# Side-chain choices in a nanobody against an Hpt domain

The target was an Hpt domain protein from Bacteriovoracales.

Target sequence: MLFNDKNLVAMFHGDEDIFLEIKADFIRTYQEMVDRIKDAAKHNDADELQISAHTLKGVLSTFCAEPIKELAFELETMGKEKVTSGALEKTLALEVQMKQLIKELENFDSSSMK

Starting nanobody, numbered sequentially along the chain: QVQLQESGGGLVQAGGSLRLSCAASGRTGDIFVNGWFRQAPGKEREFVAAVLWAIGYRYYADSVKGRFTISRDNAKNTVFLQMNSLKPEDTAVYYCAGAEEFSGLRGPESYDYWGKGTQVTVSS

Predicted structure:
């Protein structure tokens, strides 16, 4: 599982309705966030790579998705250090994990957040 | 240590508008969520609005939806509450709140930092 379900339940305890809204927004928008990073990597735009990866890292922290968050952090660090070599390959690996995360979130029973 | 300070309260006629500001100072770290609460005399503190900054998610109490808007000026570490179409029922002390970790939006216990409050009085 790409997110810590016990931590996620604890984070949203009593706020299931809020979690469901945030989850729906994330499912709708995640590909745009990944595409932003991918575009920055393709164009060797280190500043945009840093900014776009930072944004995704923050969102992944909200979902307790630590393994994928580490990939986003690595991409952010590459952008900060002005090193774009290998960023596209890492972003494609991130994209695969993001799609799996979305599947896991869609199948997740959030009723324990009540 | 983070300090929050509200401003912009006052007396306004029903139907009017006010904009509250919440300035953050000190070592703020990464504030994940900001909220606004209010407390009328003899009532419990109630949730008004919140924003989760990482995803830009904004949530409003039903009583203020469509009338109030929460926003931010990142350059100044200032959070705003734009209050339109004010009603006498909106009369309260308004409190700004913040948390460095998300643990909920609506409960006062979810927030680590609080301002001292600003009075909003809406006359009929």
């Amino acid at each position: 599982m790409l997110f810590n379900d016990k931590n996620l339940v604890a984070m949203f305890h009593g706020d299931e309705d809020i979690f469901l809204e945030i989850k729906a927004d994330f499912i709708r928008t995640y590909q745009e966030m990944v595409d932003r990073i991918k575009d920055a990597a393709k164009h060797n735009d280190a500043d945009e790579l840093q900014i776009s990866a930072h944004t995704l890292k923050g969102v992944l922290s909200t979902f307790c998705a630590e393994p994928i968050k580490e990939l986003a952090f690595e991409l952010e660090t590459m952008g900060k250090e002005k090193v774009t070599s290998g960023a596209l390959e890492k972003t494609l690996a991130l994209e695969v994990q993001m799609k799996q995360l979305i599947k896991e979130l869609e199948n997740f029973d959030s009723s324990s957040m009540k | 240590q983070v300090q929050l300070q509200e401003s912009g309260g006052g007396l306004v006629q029903a139907g009017g508008s006010l904009r509250l500001s919440c300035a953050a100072s000190g070592r703020t770290g990464d504030i994940f969520v900001n909220g606004w609460f209010r407390q009328a005399p003899g009532k419990e503190r109630e949730f008004v609005a919140a924003v989760l900054w990482a995803i830009g998610y904004r949530y409003y109490a039903d009583s203020v939806k469509g009338r109030f808007t929460i926003s931010r000026d990142n350059a100044k570490n200032t959070v705003f509450l734009q209050m339109n179409s004010l009603k006498p029922e909106d009369t309260a002390v308004y409190y700004c709140a913040g948390a460095e970790e998300f643990s909920g939006l609506r409960g006062p216990e979810s927030y680590d930092y609080w301002g001292k409050g600003t009075q909003v009085t809406v006359s009929s």

All structures and binding effects were predicted by computation, and none was measured.

## CDR1 beside target His54

The edit G29F, in the binder's CDR1, was predicted to boost binding greatly. Gly29 had made no lasting contact, whereas Phe29 lay against target Ile51 and His54. The ring probably covered surface that glycine, lacking a side chain, had left exposed. This mutant became the baseline.

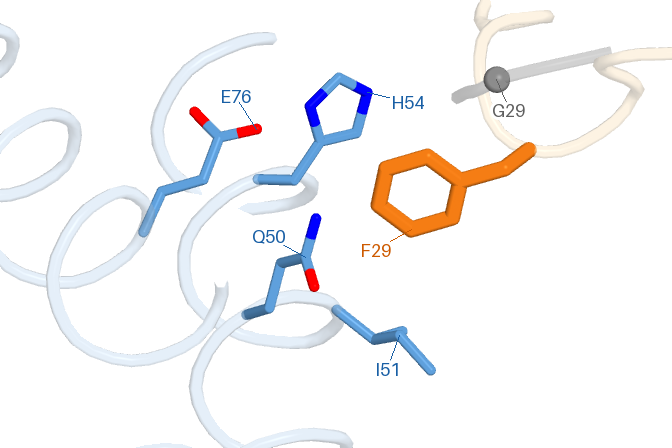
G29F near target Ile51 and His54, with the old binder laid onto the new pose (old side chain gray, new orange, target residues blue). Only one of the repeated predictions is pictured each time, with dashes for its possible hydrogen bonds; the text counts only contacts that most of the models share.

## CDR2 and CDR3 around target Ile18 and Ile22

With Y59F in CDR2 and L105M in CDR3, the modelled interface deteriorated sharply, and neither edit was kept. Phe59 retained the tyrosine's contact with target Ile18 and added Ile22, while Met105 rested on Ile18, which leucine had only grazed. Other contacts were gained, including a salt bridge, but binder Ile55, Tyr57 and Phe102 lost their packing against target Asp25, Ile18 and Ile22, respectively. The pair may have disturbed the surrounding fit, though neither edit could be blamed alone.

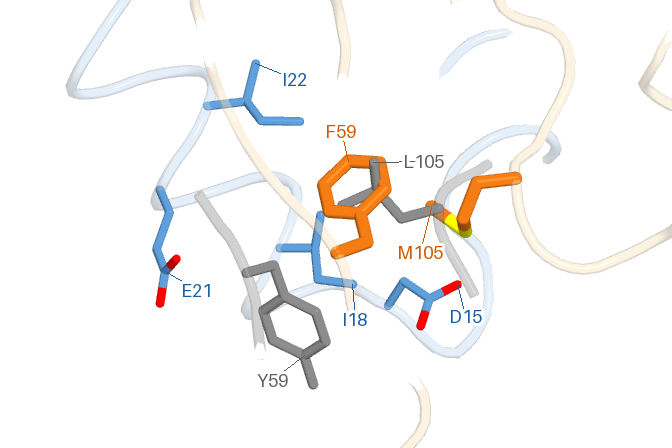
Y59F and L105M beside target Asp15, Ile18, Glu21 and Ile22.

The CDR2 mutant L52H ranked far lower than the baseline and was discarded. Leu52 had brushed target Ile22, whereas His52 formed a hydrogen bond to target Thr62. Binder Phe32 also exchanged target Val59 for His54. A polar ring may have been too costly to accommodate in these largely nonpolar surroundings, even with a hydrogen bond.

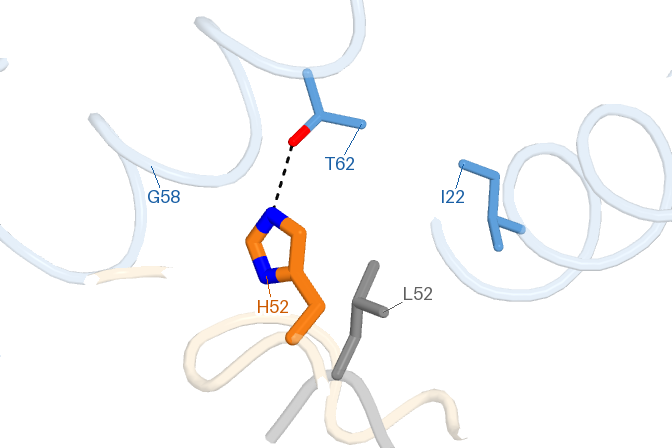
L52H among target Ile22, Gly58 and Thr62.

## Position 29 against target Ile51 and His54

F29S was expected to reduce affinity, so the baseline stood. Serine lost the ring's contact with target Ile51 and only skimmed His54, consistent with a need for nonpolar bulk here.

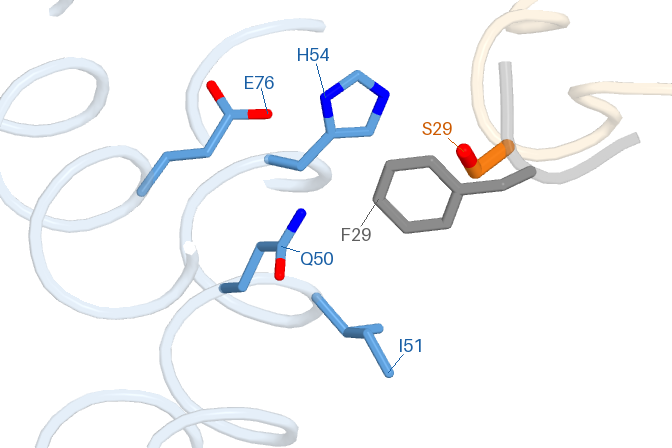
F29S near target Gln50, Ile51 and His54.

F29L left the ranking essentially unchanged. Leucine also gave up target Ile51, but stayed against His54 and made a backbone hydrogen bond to it. A sizeable aliphatic side chain could apparently substitute for the ring in this setting. Phe29 was retained.

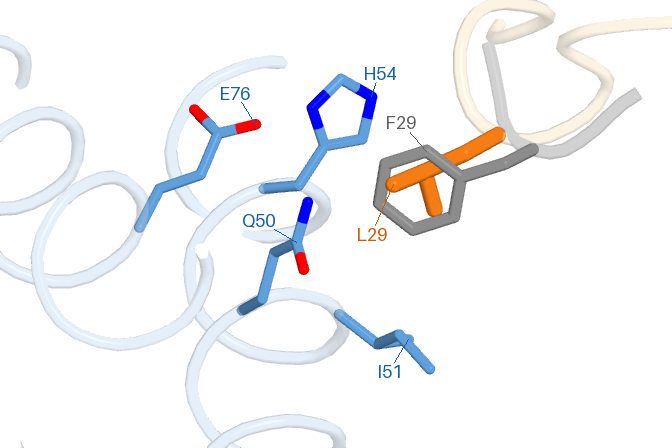
F29L near target Gln50, Ile51 and His54.

## CDR3 position 105

The mutant L105F ranked about level with the baseline and was not adopted. Where leucine had just reached target Ile18, phenylalanine pressed against both Ile18 and Ile22. Binder Phe102 lost its own contact with Ile22, however, so one ring may simply have taken over from another.

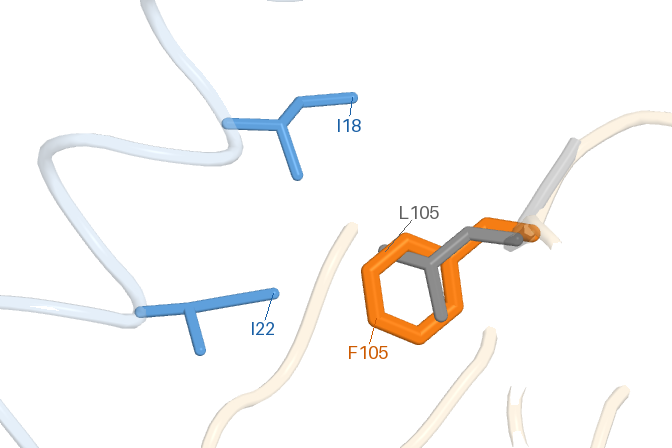
L105F beside target Ile18 and Ile22.

L105I made no appreciable difference to predicted binding, and Leu105 stayed. Isoleucine made only glancing contact with target Ile18 and Ile22, much as leucine had with Ile18. The position seemed to tolerate different hydrophobic shapes.

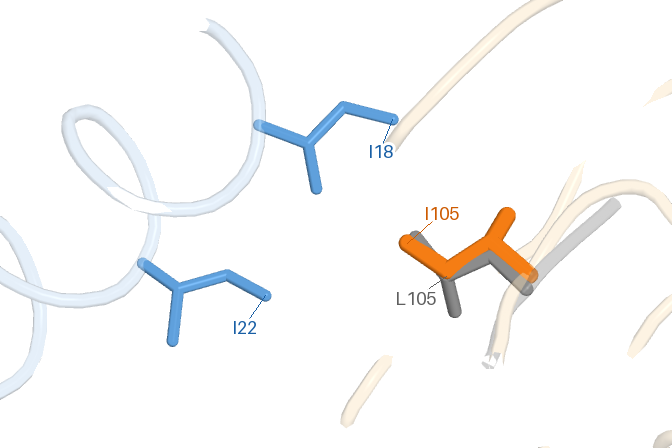
L105I beside target Ile18 and Ile22.

## Aromatic rings around target Ile22, and neighbouring positions

Together, D30L in CDR1 and Y57F in CDR2 were expected to enhance affinity, and both entered the baseline. Leu30, like the aspartate before it, scarcely met target His54. Phe57 lost the tyrosine's hydrogen bond to target Glu21, but remained against Ile18, Glu21 and Ile22 and also reached Asp25. That hydrogen bond therefore appeared dispensable, although the gain could not be assigned to either edit.

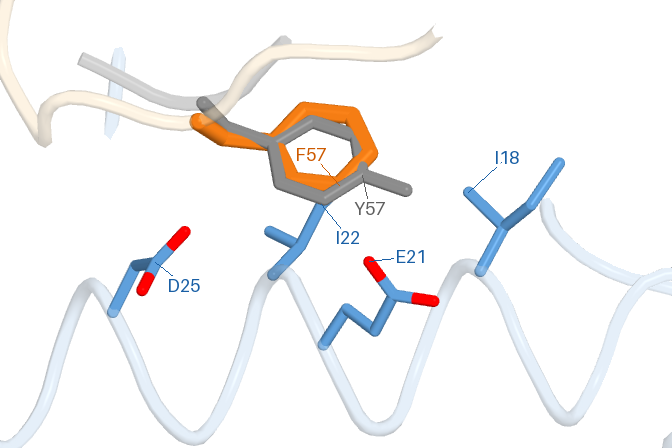
Y57F beside target Ile18, Glu21, Ile22 and Asp25.

The modelled interface improved with F102Y in CDR3, which was carried forward. Both rings nestled against target Met11, Phe12, Ile22 and Thr62, so the contacts did not explain the gain. Tyrosine preserved the aromatic packing, and its hydroxyl may have suited a partly exposed edge of the site.

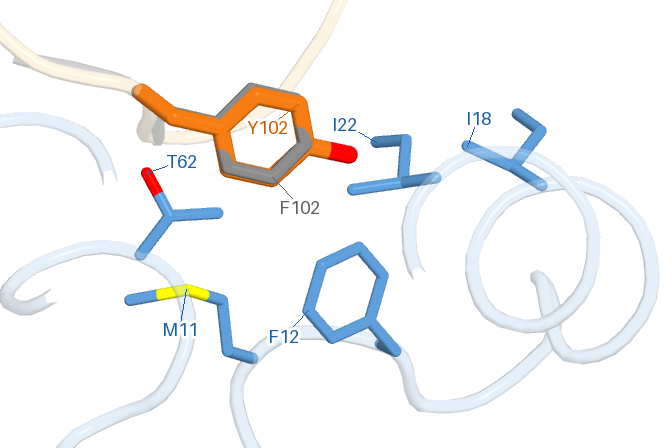
F102Y among target Met11, Phe12, Ile22 and Thr62.

Combining R58S in CDR2 with Y102I was predicted to diminish binding severely, and the pair was rejected. Ser58 lost the arginine's faint contact with target Glu21. Ile102 kept target Thr62 but no longer reached Met11, Phe12 or Ile22, and new CDR1 contacts included binder Arg27 close to the like-charged target Lys80. A short, branched side chain probably could not span the ring's site, though its effect was not separated from that of R58S.

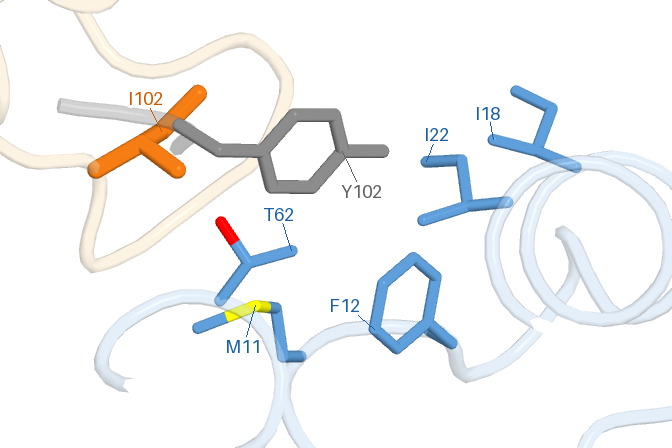
Y102I among target Met11, Phe12, Ile22 and Thr62.

## Along CDR2 and CDR1

The CDR2 mutant I55L was inferior by the score, so Ile55 remained. Both isomers contacted target Asp25 and Val59, but leucine exchanged Ile22 for Phe26, and binder Phe29 lost target Ile51. Since the two side chains are equal in size, the position of the branch seemed to matter.

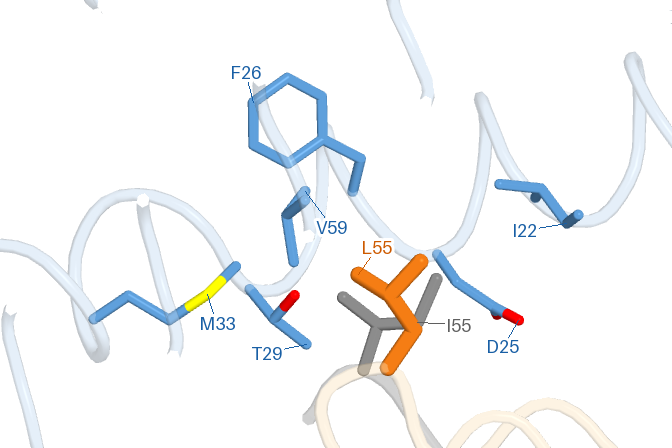
I55L among target Ile22, Asp25, Phe26 and Val59.

L30I in CDR1 had essentially no effect on expected affinity, and Leu30 was kept. Either side chain only brushed target His54. With so little contact, branching probably had little to influence.

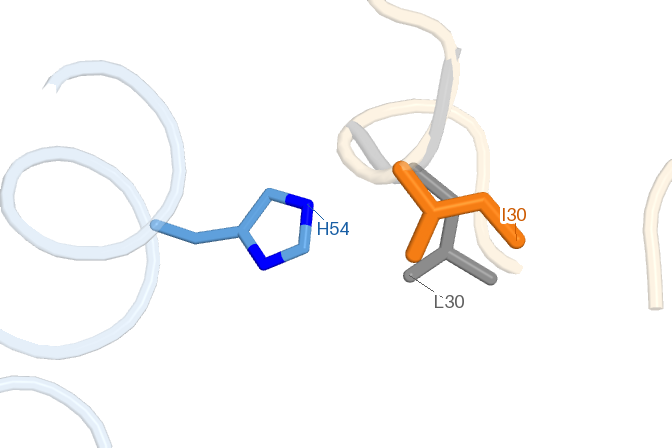
L30I beside target His54.

The mutant carrying F29L and F57Y ranked much lower, leaving the baseline intact. Leu29 lost target Ile51 and this time hardly reached His54. Tyr57 regained the hydrogen bond to target Glu21 but lost Asp25. F29L alone had been neutral, which cast suspicion on Tyr57, but leucine also made poorer contact in this background, so both edits may have contributed.

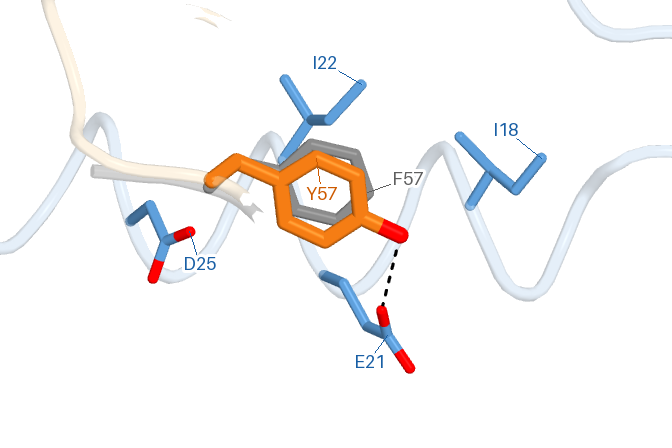
F57Y beside target Ile18, Glu21, Ile22 and Asp25.

Y59V in CDR2 was expected to reduce affinity greatly and was dropped. Tyrosine had rested on target Ile18, which valine only grazed. Binder Leu52 and Tyr102 also lost their packing against target Ile22, and binder Ile55 lost target Val59, although CDR1 gained contacts. The large side chain may have helped to seat the neighbouring loops.

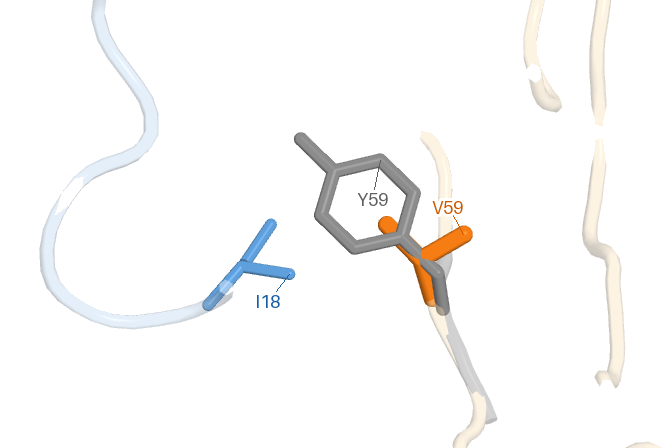
Y59V beside target Ile18, with the old binder laid onto the new pose.

## CDR1 over target Gly58

F32L was predicted to boost binding and joined the baseline. Phenylalanine had covered target Gly58 and Val59. Leucine kept only Gly58, while binder Trp53 gained contact with target Thr55. A glycine leaves a shallow hollow on a helix, and the smaller leucine may have fitted there in a way that let the tryptophan approach.

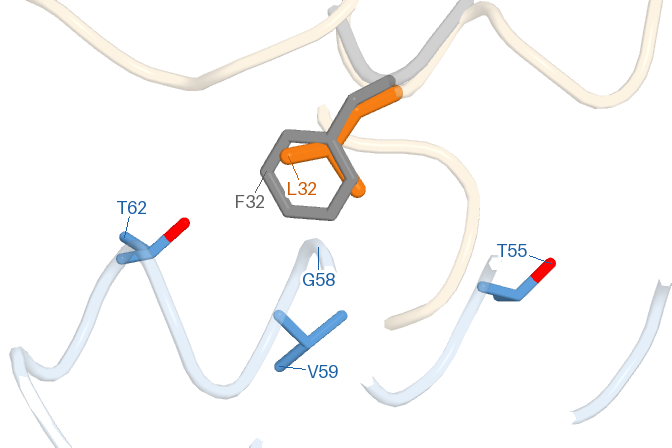
F32L near target Thr55, Gly58, Val59 and Thr62.

With L32Q the modelled interface deteriorated, so Leu32 stayed. Glutamine still lay against target Gly58, and the contacts alone gave no explanation. One plausible cost was burying a polar amide without a hydrogen-bond partner.

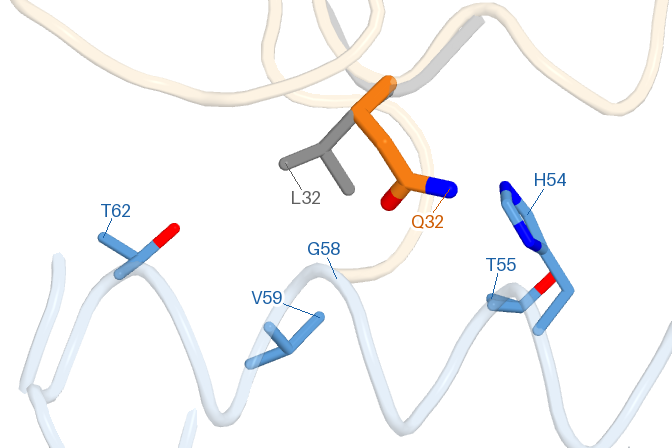
L32Q near target His54, Thr55, Gly58 and Val59.

## CDR2 beside target Glu21

Pairing F57Y with R58T gave a mutant that was far inferior by the score and was set aside. Tyr57 kept target Glu21 and Ile22 but lost Ile18, and Thr58 lacked the arginine's light touch on Glu21. Binder Trp53 also parted from target Thr55, and binder Ile55 lost its backbone hydrogen bond to target Arg28. The losses suggested a wider shift of CDR2, which either edit could have caused.

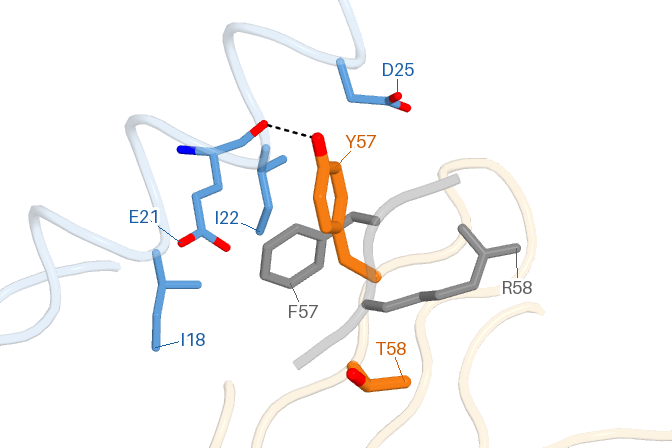
F57Y and R58T beside target Ile18, Glu21, Ile22 and Asp25.

## The whole interface

The best design carried G29F, D30L, F32L, Y57F and F102Y. It ranked far higher than the starting nanobody, and its interface was predicted with confidence.

Final sequence: QVQLQESGGGLVQAGGSLRLSCAASGRTFLILVNGWFRQAPGKEREFVAAVLWAIGFRYYADSVKGRFTISRDNAKNTVFLQMNSLKPEDTAVYYCAGAEEYSGLRGPESYDYWGKGTQVTVSS

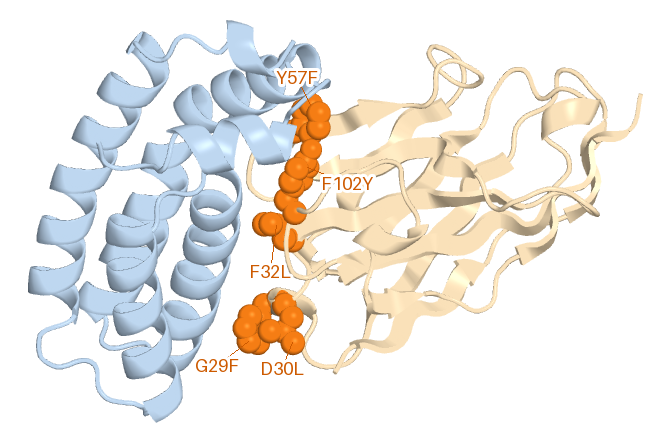
The final complex, with the target pale blue, the binder pale orange and side chains that differ from the start as orange spheres.

The predictions favored a largely hydrophobic binder surface around target Ile18 and Ile22, built from Leu52, Ile55, Phe57, Tyr59 and Tyr102. Position 102 did best with tyrosine, whose ring also reached target Met11, Phe12 and Thr62. In CDR1, they favored a large nonpolar side chain at 29, against target Ile51 and His54, and leucine at 32, over target Gly58. Binder Trp53 against target Thr55 and a salt bridge from binder Arg106 to target Asp15 completed the interface, although neither binder residue was varied. Positions 30 and 105 tolerated the hydrophobic replacements tried singly.

The predictions argued against polar side chains at binder positions 29, 32 and 52, leucine at 55 and valine at 59. Mutants that restored Tyr57, replaced Arg58 or removed the ring at 102 also fared badly, though these changes were seen only in pairs. Overall, the models favored nonpolar side chains that fitted without displacing their neighbours, and an added hydrogen bond or contact was no guarantee of a better design.